# Shaping an antibody against a Margulisiibacteriota toxin

The target is a toxin, or possibly one domain of it, from unclassified Candidatus Margulisiibacteriota: MKYTFSTHFLERLEERNISIEDVAALVYGEVDTIIVPSKTDEEIYLRLGFIRGKGLAVIVNRVTGVLVTVRRMRTNEERLF

The starting antibody Fv is: VH: EVKLLESGPGLVAPSESLSITCTISGFDVSKIDVSWIRQPPGKGLEWLGVIWKNGNTNFNSLFKSRLSITRDNSKSQVFLEMDSLQTDDTAMYYCAKVHQTGLLLYWGQGTSVTVSS VL: EIVMTQSPKFMSTSIGDRVNITCKATQNVGNNVTWYQQKPGQSPQALIFLAFLRLTGVPARFTGSGSGTDFTLTINNVKSEDLADYFCLQTYSTTKTFGSGTKLEIK

This is the structural model for those sequences.
Amino acid sequence: MKYTFSTHFLERLEERNISIEDVAALVYGEVDTIIVPSKTDEEIYLRLGFIRGKGLAVIVNRVTGVLVTVRRMRTNEERLF
Amino acid sequence: EVKLLESGPGLVAPSESLSITCTISGFDVSKIDVSWIRQPPGKGLEWLGVIWKNGNTNFNSLFKSRLSITRDNSKSQVFLEMDSLQTDDTAMYYCAKVHQTGLLLYWGQGTSVTVSS
Amino acid sequence: EIVMTQSPKFMSTSIGDRVNITCKATQNVGNNVTWYQQKPGQSPQALIFLAFLRLTGVPARFTGSGSGTDFTLTINNVKSEDLADYFCLQTYSTTKTFGSGTKLEIK
Repeated sequence: MKYTFSTHFLERLEERNISIEDVAALVYGEVDTIIVPSKTDEEIYLRLGFIRGKGLAVIVNRVTGVLVTVRRMRTNEERLF
Repeated sequence: EVKLLESGPGLVAPSESLSITCTISGFDVSKIDVSWIRQPPGKGLEWLGVIWKNGNTNFNSLFKSRLSITRDNSKSQVFLEMDSLQTDDTAMYYCAKVHQTGLLLYWGQGTSVTVSS
Repeated sequence: EIVMTQSPKFMSTSIGDRVNITCKATQNVGNNVTWYQQKPGQSPQALIFLAFLRLTGVPARFTGSGSGTDFTLTINNVKSEDLADYFCLQTYSTTKTFGSGTKLEIK
């Protein structure tokens, strides 16, 4: 699936000091990932993965392919590994 | 919403100096990097330089001797100054917000500068 | 100084065609190339960054490829709204350089 990068997503990368290369590795399957559906929006899922020792969560719209936002994993998400 | 707006003199005589202001709204200007780009009529884009959030600058080598870029974070403004203008400096001048990937993410609408007697 | 040699300078094409626009860098820039579209009377807008990553809102018929020194913007199934000037930009150096531009006209 080909993803697109919104201006909002790019701003979150900058704010949270997350490299675009790490995101690309996670979303294009270069590392082991866990996919978790959103509890509140059926079009949204989280891609969770560890990259260079950092746990990342990328919020994706599954229908449009838009990368919505990005953050570090929460403790309860890390337990899924 | 993020906006950048250029404001300049419109008309400048040869050998004089140009001063253009980029006014930025919709985000904290102290946390962004800003580039200047120009476009002569009917021609391509020329990258002029950047001012980083820490105040450091980098310039296109062709213009380095006559360019200055400064910022005033309290006014949410970035300034371009260019000395010794000639007619071939006639162009549309743009400011743009630079993303950490190097992408010029948001552009102003541009301000037209004509260098003529 | 990194020079970006862009070609063609001018291209006239038909709706539905496939168009390739190329940029060659004078040194290895990795994938640090961005493509911009400038429609008449407008400021440039980004299409593709880091050689192949597409911004949201850019139609899927626009694709970027290449790495190192050779880069291509491809427009599949050209539409009338694709009438514009196209520019590459290298972002590897702290001193950025645009390609000279490609004017795309639709027959």

H: and L: mark the antibody's heavy and light chains, and unprefixed residues belong to the target. Numbering is sequential along each chain.

The site combines an N-terminal loop (K2 to S6), a helical face (T7 to E14), the stretch from I18 to Y28, and V66. Initially, CDR-H3 meets L10, E11, E14, I18 and I20, while CDR-L2 and framework residue L:F49 cover F5 and its surroundings.

Every structure and binding outcome here is a prediction, with nothing measured. Each round alters the working design, the best so far.

## Round 1: H:V98K and L:T56Y

What do a lysine in CDR-H3 and a tyrosine in CDR-L2 do?

Result: Predicted affinity falls, so the starting design stays. H:V98 only grazes E14, but L:T56 hydrogen-bonds to T4 and the F5 and S6 backbone, where tyrosine may be too bulky. The variant has no reliable pose to test this.

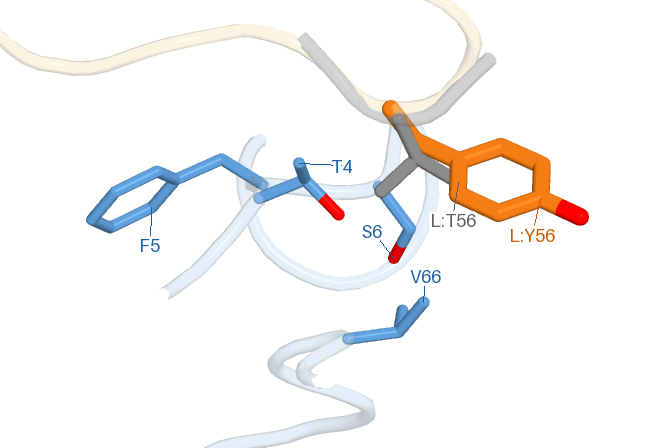
L:T56Y beside T4, F5, S6 and V66, with the old side chain gray, the new orange and target residues blue. In every panel, a dashed line is a polar contact in that particular model; the description keeps to bonds found in a majority of the models.

## Round 2: H:H99I and H:Q100Y

Can two polar CDR-H3 residues become more hydrophobic?

Result: Computed binding drops sharply, and both changes are discarded. H:H99 and H:Q100 pack against E14 and hydrogen-bond to the L10 and I18 backbone, respectively. Isoleucine cannot make such a side-chain bond, though the new pose is too uncertain to interpret.

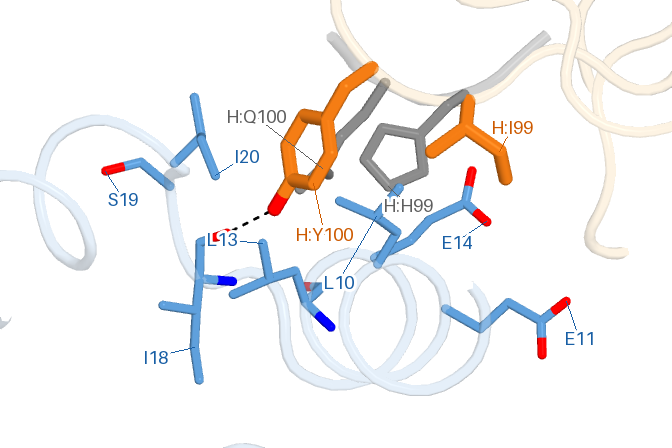
H:H99I and H:Q100Y near L10, E14 and I18.

## Round 3: H:V98I and L:L53I

How does isoleucine fare in CDR-H3 and CDR-L2?

Result: The variant scores far below the working design and is dropped. L:L53 rests on F5 and I20, and branching nearer the backbone might spoil that fit. With no dependable pose, H:V98I is equally suspect.

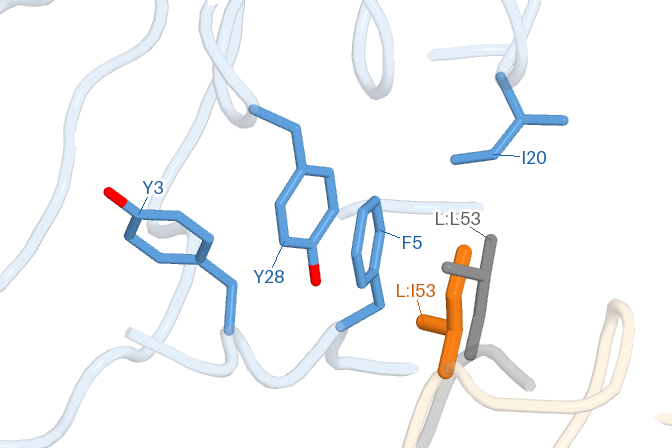
L:L53I near F5 and I20.

## Round 4: L:L53F and L:L55F

What if two CDR-L2 leucines become aromatic?

Result: The pair is predicted to weaken binding greatly and is rejected. L:L53 already meets F5, while L:L55 brushes T4, F5 and L10. Two rings may crowd this patch, but the model cannot place the variant with confidence.

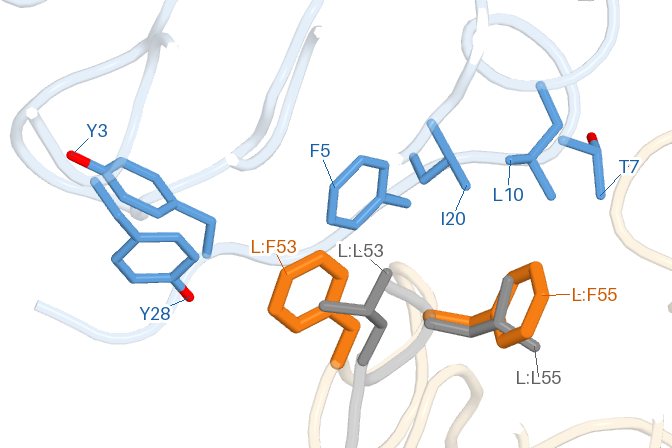
L:L53F and L:L55F around F5, L10 and I20.

## Round 5: H:L103P and H:Y106D

How do proline and aspartate affect CDR-H3?

Result: Computed binding goes down, and neither stays. H:Y106 hydrogen-bonds to and packs against E11, whereas aspartate touches T7 and plausibly repels the glutamate. Proline loses a faint L10 contact, and H:Q100 loses its I18 bond.

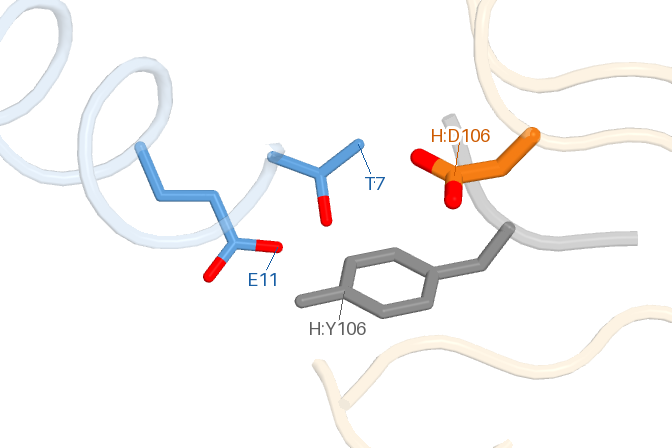
H:Y106D beside T7 and E11.

## Round 6: H:T101Y and L:R54A

What follows from enlarging a CDR-H3 residue and trimming one in CDR-L2?

Result: Predicted affinity rises, making this the working design. H:T101 touches only I20, while tyrosine packs against I20 and E21 and hydrogen-bonds to E21. H:Q100 shifts from E14 toward S19 and I20. L:A54 gives up packing on T4 but keeps the backbone bond to F5, which needs no particular side chain.

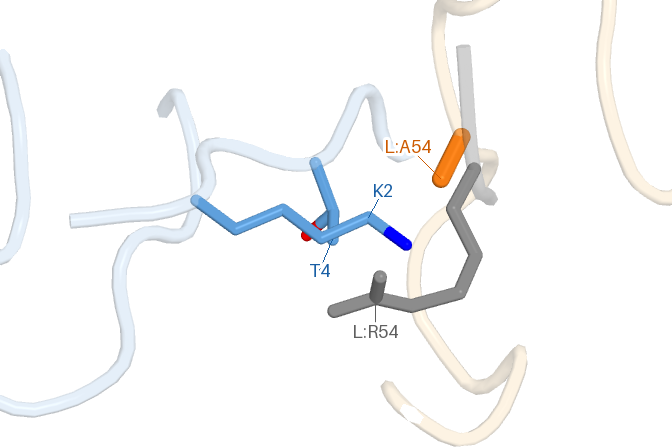
L:R54A near K2 and T4.

## Round 7: L:L50N and L:T56S

Do smaller or more polar residues suit CDR-L2?

Result: This pair scores below the working design and is set aside. Asparagine loses leucine's hydrophobic contact with I20. Serine keeps the F5 backbone bond but loses those to T4 and S6, suggesting that threonine's methyl group helps orient its hydroxyl.

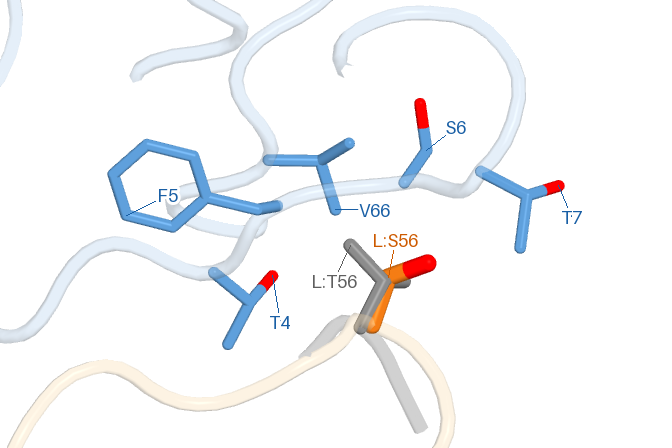
L:T56S beside T4, F5, S6 and V66.

## Round 8: H:Y101H and L:F52L

What happens when two aromatic side chains shrink?

Result: Binding is predicted to weaken, so neither change is kept. Histidine preserves the E21 hydrogen bond but no longer covers I20. Leucine loses phenylalanine's light touch on Y28, and L:L53 leaves A24. Reduced hydrophobic coverage is a likely cost.

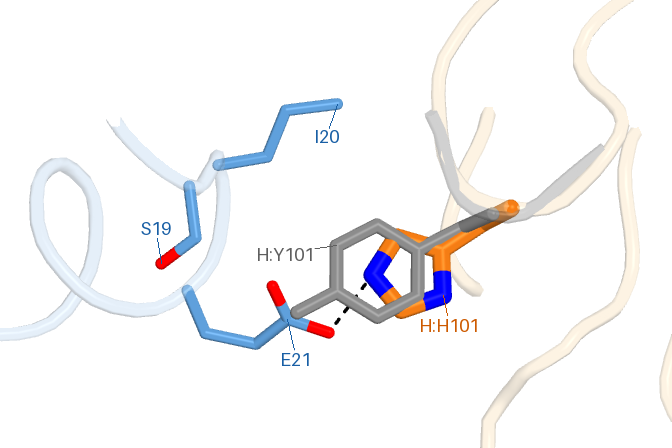
H:Y101H near S19, I20 and E21.

## Round 9: H:V98I and L:F49A

What about a larger CDR-H3 residue with a smaller framework one?

Result: Predicted affinity falls steeply, and the variant is discarded. Alanine probably leaves a gap where L:F49 bridges F5 and I20. However, no trustworthy pose emerges, and H:V98I also features in round 3, so the cause is unresolved.

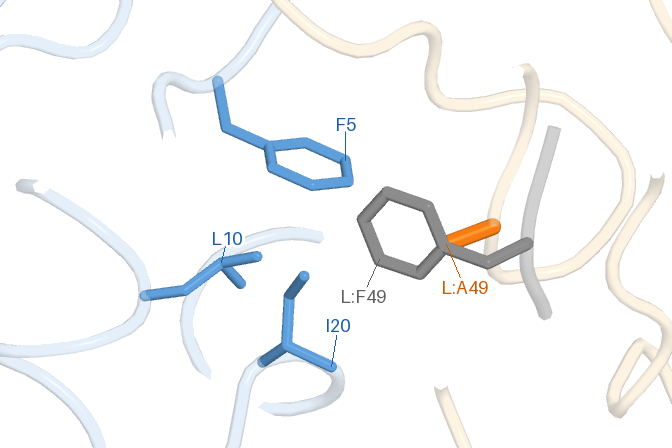
L:F49A near F5, L10 and I20.

## Round 10: H:F27V, H:K97L, H:Y106H and L:F49L

How do changes spanning CDR-H1, CDR-H3 and the light framework combine?

Result: Computed binding goes down, and all four are dropped. H:L97 cannot form lysine's salt bridges to E11 and E14, L:L49 leaves F5 and I20, and H:V27 loses a marginal E11 contact. New hydrogen bonds, including H:H106 to E11, apparently do not compensate.

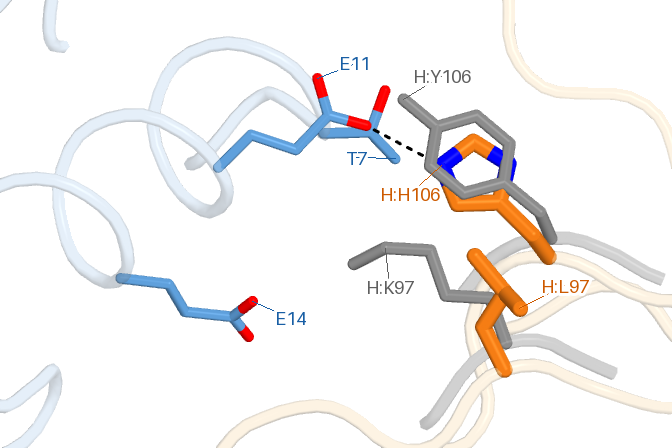
H:Y106H and H:K97L near T7, E11 and E14.

## Round 11: H:H99F and L:F52W

What do larger rings in CDR-H3 and CDR-L2 bring?

Result: The pair is predicted to strengthen binding and joins the working design. H:F99 gives up histidine's L10 backbone bond and I20 contact, but lies across L10, E11 and E14. Even glutamates offer nonpolar carbons for a ring to cover. L:W52 turns a glancing Y28 contact into real packing. Either change could drive the gain.

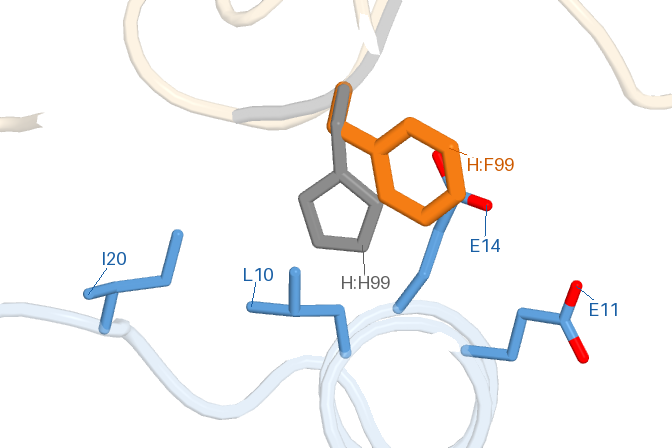
H:H99F near L10, E11, E14 and I20.

## Round 12: H:N56G, H:L105V, L:G30R and L:T91S

What is the effect of one change each in CDR-H2, CDR-H3, CDR-L1 and CDR-L3?

Result: The variant scores above the working design and replaces it. H:V105 packs against T7 just as leucine does, and the other three positions make no lasting target contact before or after. The contacts do not explain this gain.

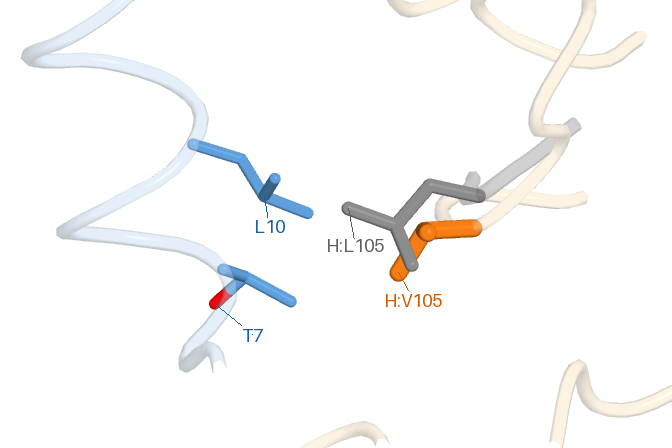
H:L105V near T7 and L10.

## Round 13: H:Y101T and L:A54R

What if these two positions regain their starting residues?

Result: Predicted affinity falls, so tyrosine and alanine stay. Threonine loses the I20 and E21 packing and the hydrogen bonds to S19 and E21. Arginine regains T4, but the bonds from L:N31 to E21 and L:F62 to K2 disappear. This supports the round 6 pair without separating its members.

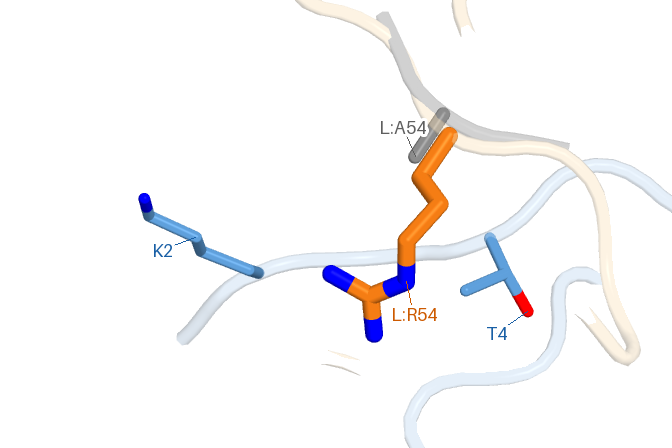
L:A54R near K2 and T4.

## Round 14: H:F99K, H:Y106D, L:F49M and L:L55M

Can charges in CDR-H3 combine with methionines in the light chain?

Result: Computed binding plunges, and nothing carries forward. The changes remove three rings: H:F99 on the helix, H:Y106 at T7 and E11, and L:F49 on F5 and I20. Flexible or charged replacements may fit these surfaces poorly, but the pose is too uncertain to tell.

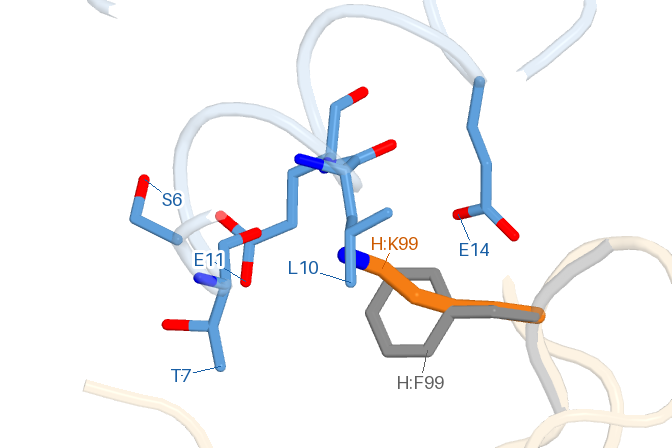
H:F99K near L10, E11 and E14, with the variant laid onto the earlier design's pose.

## Round 15: H:F99P and H:Y101F

How does CDR-H3 respond to gaining a proline and losing a hydroxyl?

Result: The variant scores far below the working design, which stands. Proline merely grazes E14, abandoning L10 and E11, and may distort the loop. H:F101 still packs against I20 and E21 but cannot make tyrosine's bonds to S19 and E21.

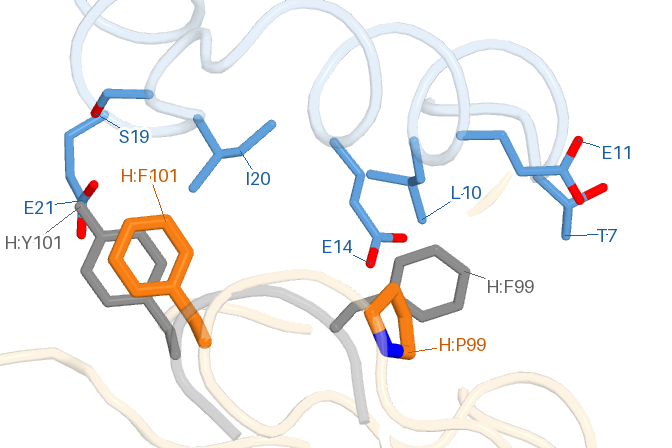
H:F99P and H:Y101F near L10, E11, E14, S19, I20 and E21.

## Round 16: H:F99L and L:W52F

Do smaller hydrophobic residues serve at these two positions?

Result: Binding is predicted to weaken, so H:F99 and L:W52 remain. Leucine touches L10 and E14 but misses E11, and H:K97 switches its salt bridge from E14 to E11. L:F52 still meets Y28, hinting that the cost lies mainly with the leucine.

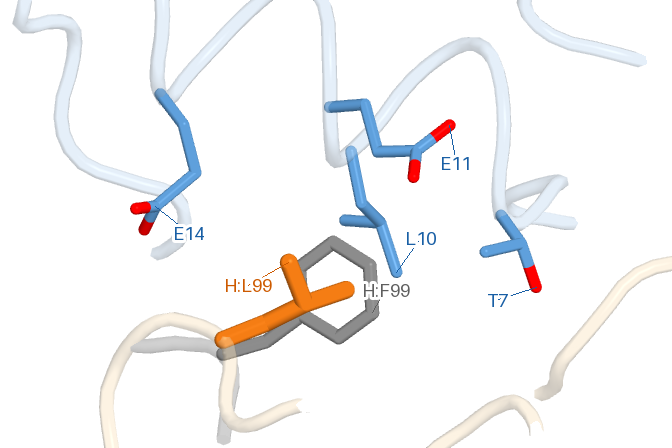
H:F99L near L10, E11 and E14.

## Round 17: H:K97Y and L:T56V

What happens when CDR-H3 loses a charge and CDR-L2 a hydroxyl?

Result: Predicted affinity drops sharply, and both changes are rejected. Tyrosine forfeits the E14 salt bridge and finds no stable contact. Valine, shaped like threonine, packs against more of the site but loses the T4 and S6 hydrogen bonds. Extra packing seems a poor trade for these polar links.

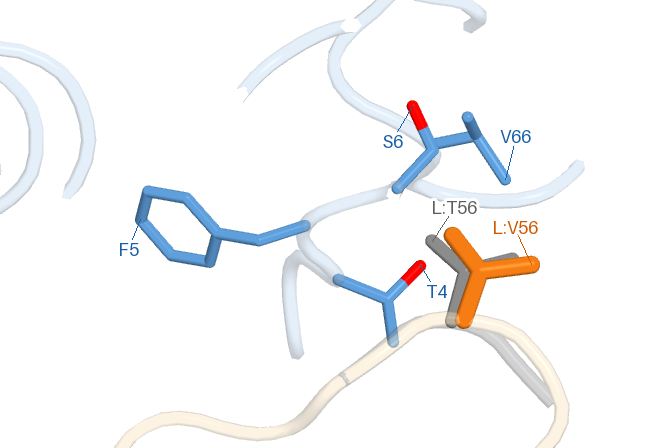
L:T56V beside T4, F5, S6 and V66.

## Round 18: H:F99R and L:T56Q

How do long polar side chains fare in CDR-H3 and CDR-L2?

Result: Computed binding goes far down, and the pair is discarded. Arginine forms salt bridges with E11 and E14, yet H:Q100 and H:Y101 lose their hydrogen bonds to I20 and S19, respectively. Glutamine loses threonine's bonds to T4 and S6. The new charge pairing apparently cannot offset these losses.

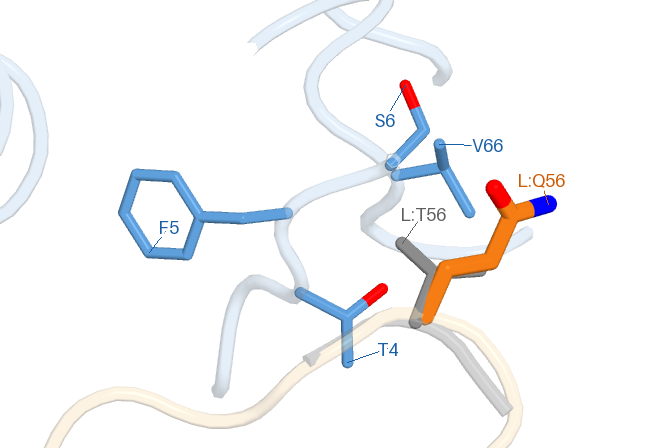
L:T56Q beside T4, F5, S6 and V66.

## The final design

The best design comes from round 12: VH: EVKLLESGPGLVAPSESLSITCTISGFDVSKIDVSWIRQPPGKGLEWLGVIWKNGGTNFNSLFKSRLSITRDNSKSQVFLEMDSLQTDDTAMYYCAKVFQYGLLVYWGQGTSVTVSS VL: EIVMTQSPKFMSTSIGDRVNITCKATQNVRNNVTWYQQKPGQSPQALIFLAWLALTGVPARFTGSGSGTDFTLTINNVKSEDLADYFCLQSYSTTKTFGSGTKLEIK

It carries H:N56G, H:H99F, H:T101Y, H:L105V, L:G30R, L:F52W, L:R54A and L:T91S. Its predicted binding is far stronger than the starting design's, and its interface is modelled confidently.

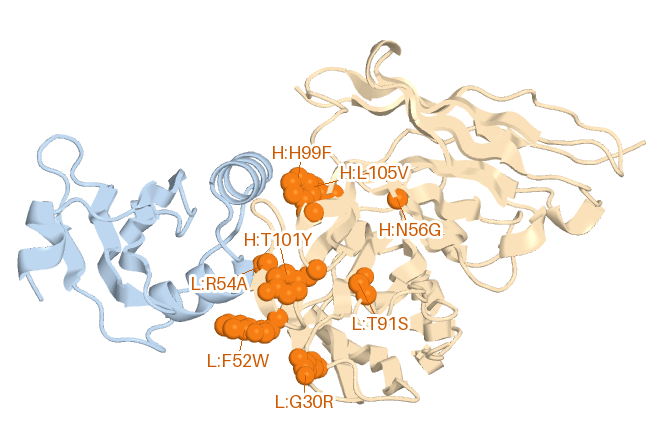
The final complex, with the target pale blue, the binder pale orange and side chains that differ from the start as orange spheres.

## What this target wants

Since changes always come in groups, preferences at single positions are inferences. Along the helical face, the predictions favor phenylalanine at H:99 across L10, E11 and E14, a positive H:K97 opposite E14, and H:Y106 hydrogen-bonding to T7 and E11. Further along, they favor H:Q100 bonding to the I18 and I20 backbone, and H:Y101, whose ring covers I20 while its hydroxyl reaches S19 and E21.

On the light chain, they favor hydrophobic L:F49, L:L50 and L:L53 around F5, I20 and A24, with a large aromatic at L:52 against Y28. The N-terminal loop is held by backbone bonds from L:A54 and L:T56, with threonine's small, branched, hydroxyl-bearing side chain adding bonds to T4 and S6.

The predictions argue against aspartate near E11, charged or aliphatic replacements at H:99, proline at the CDR-H3 positions tried, reshaping the hydrophobic cluster around F5, and trading away the polar links of H:K97 or L:T56.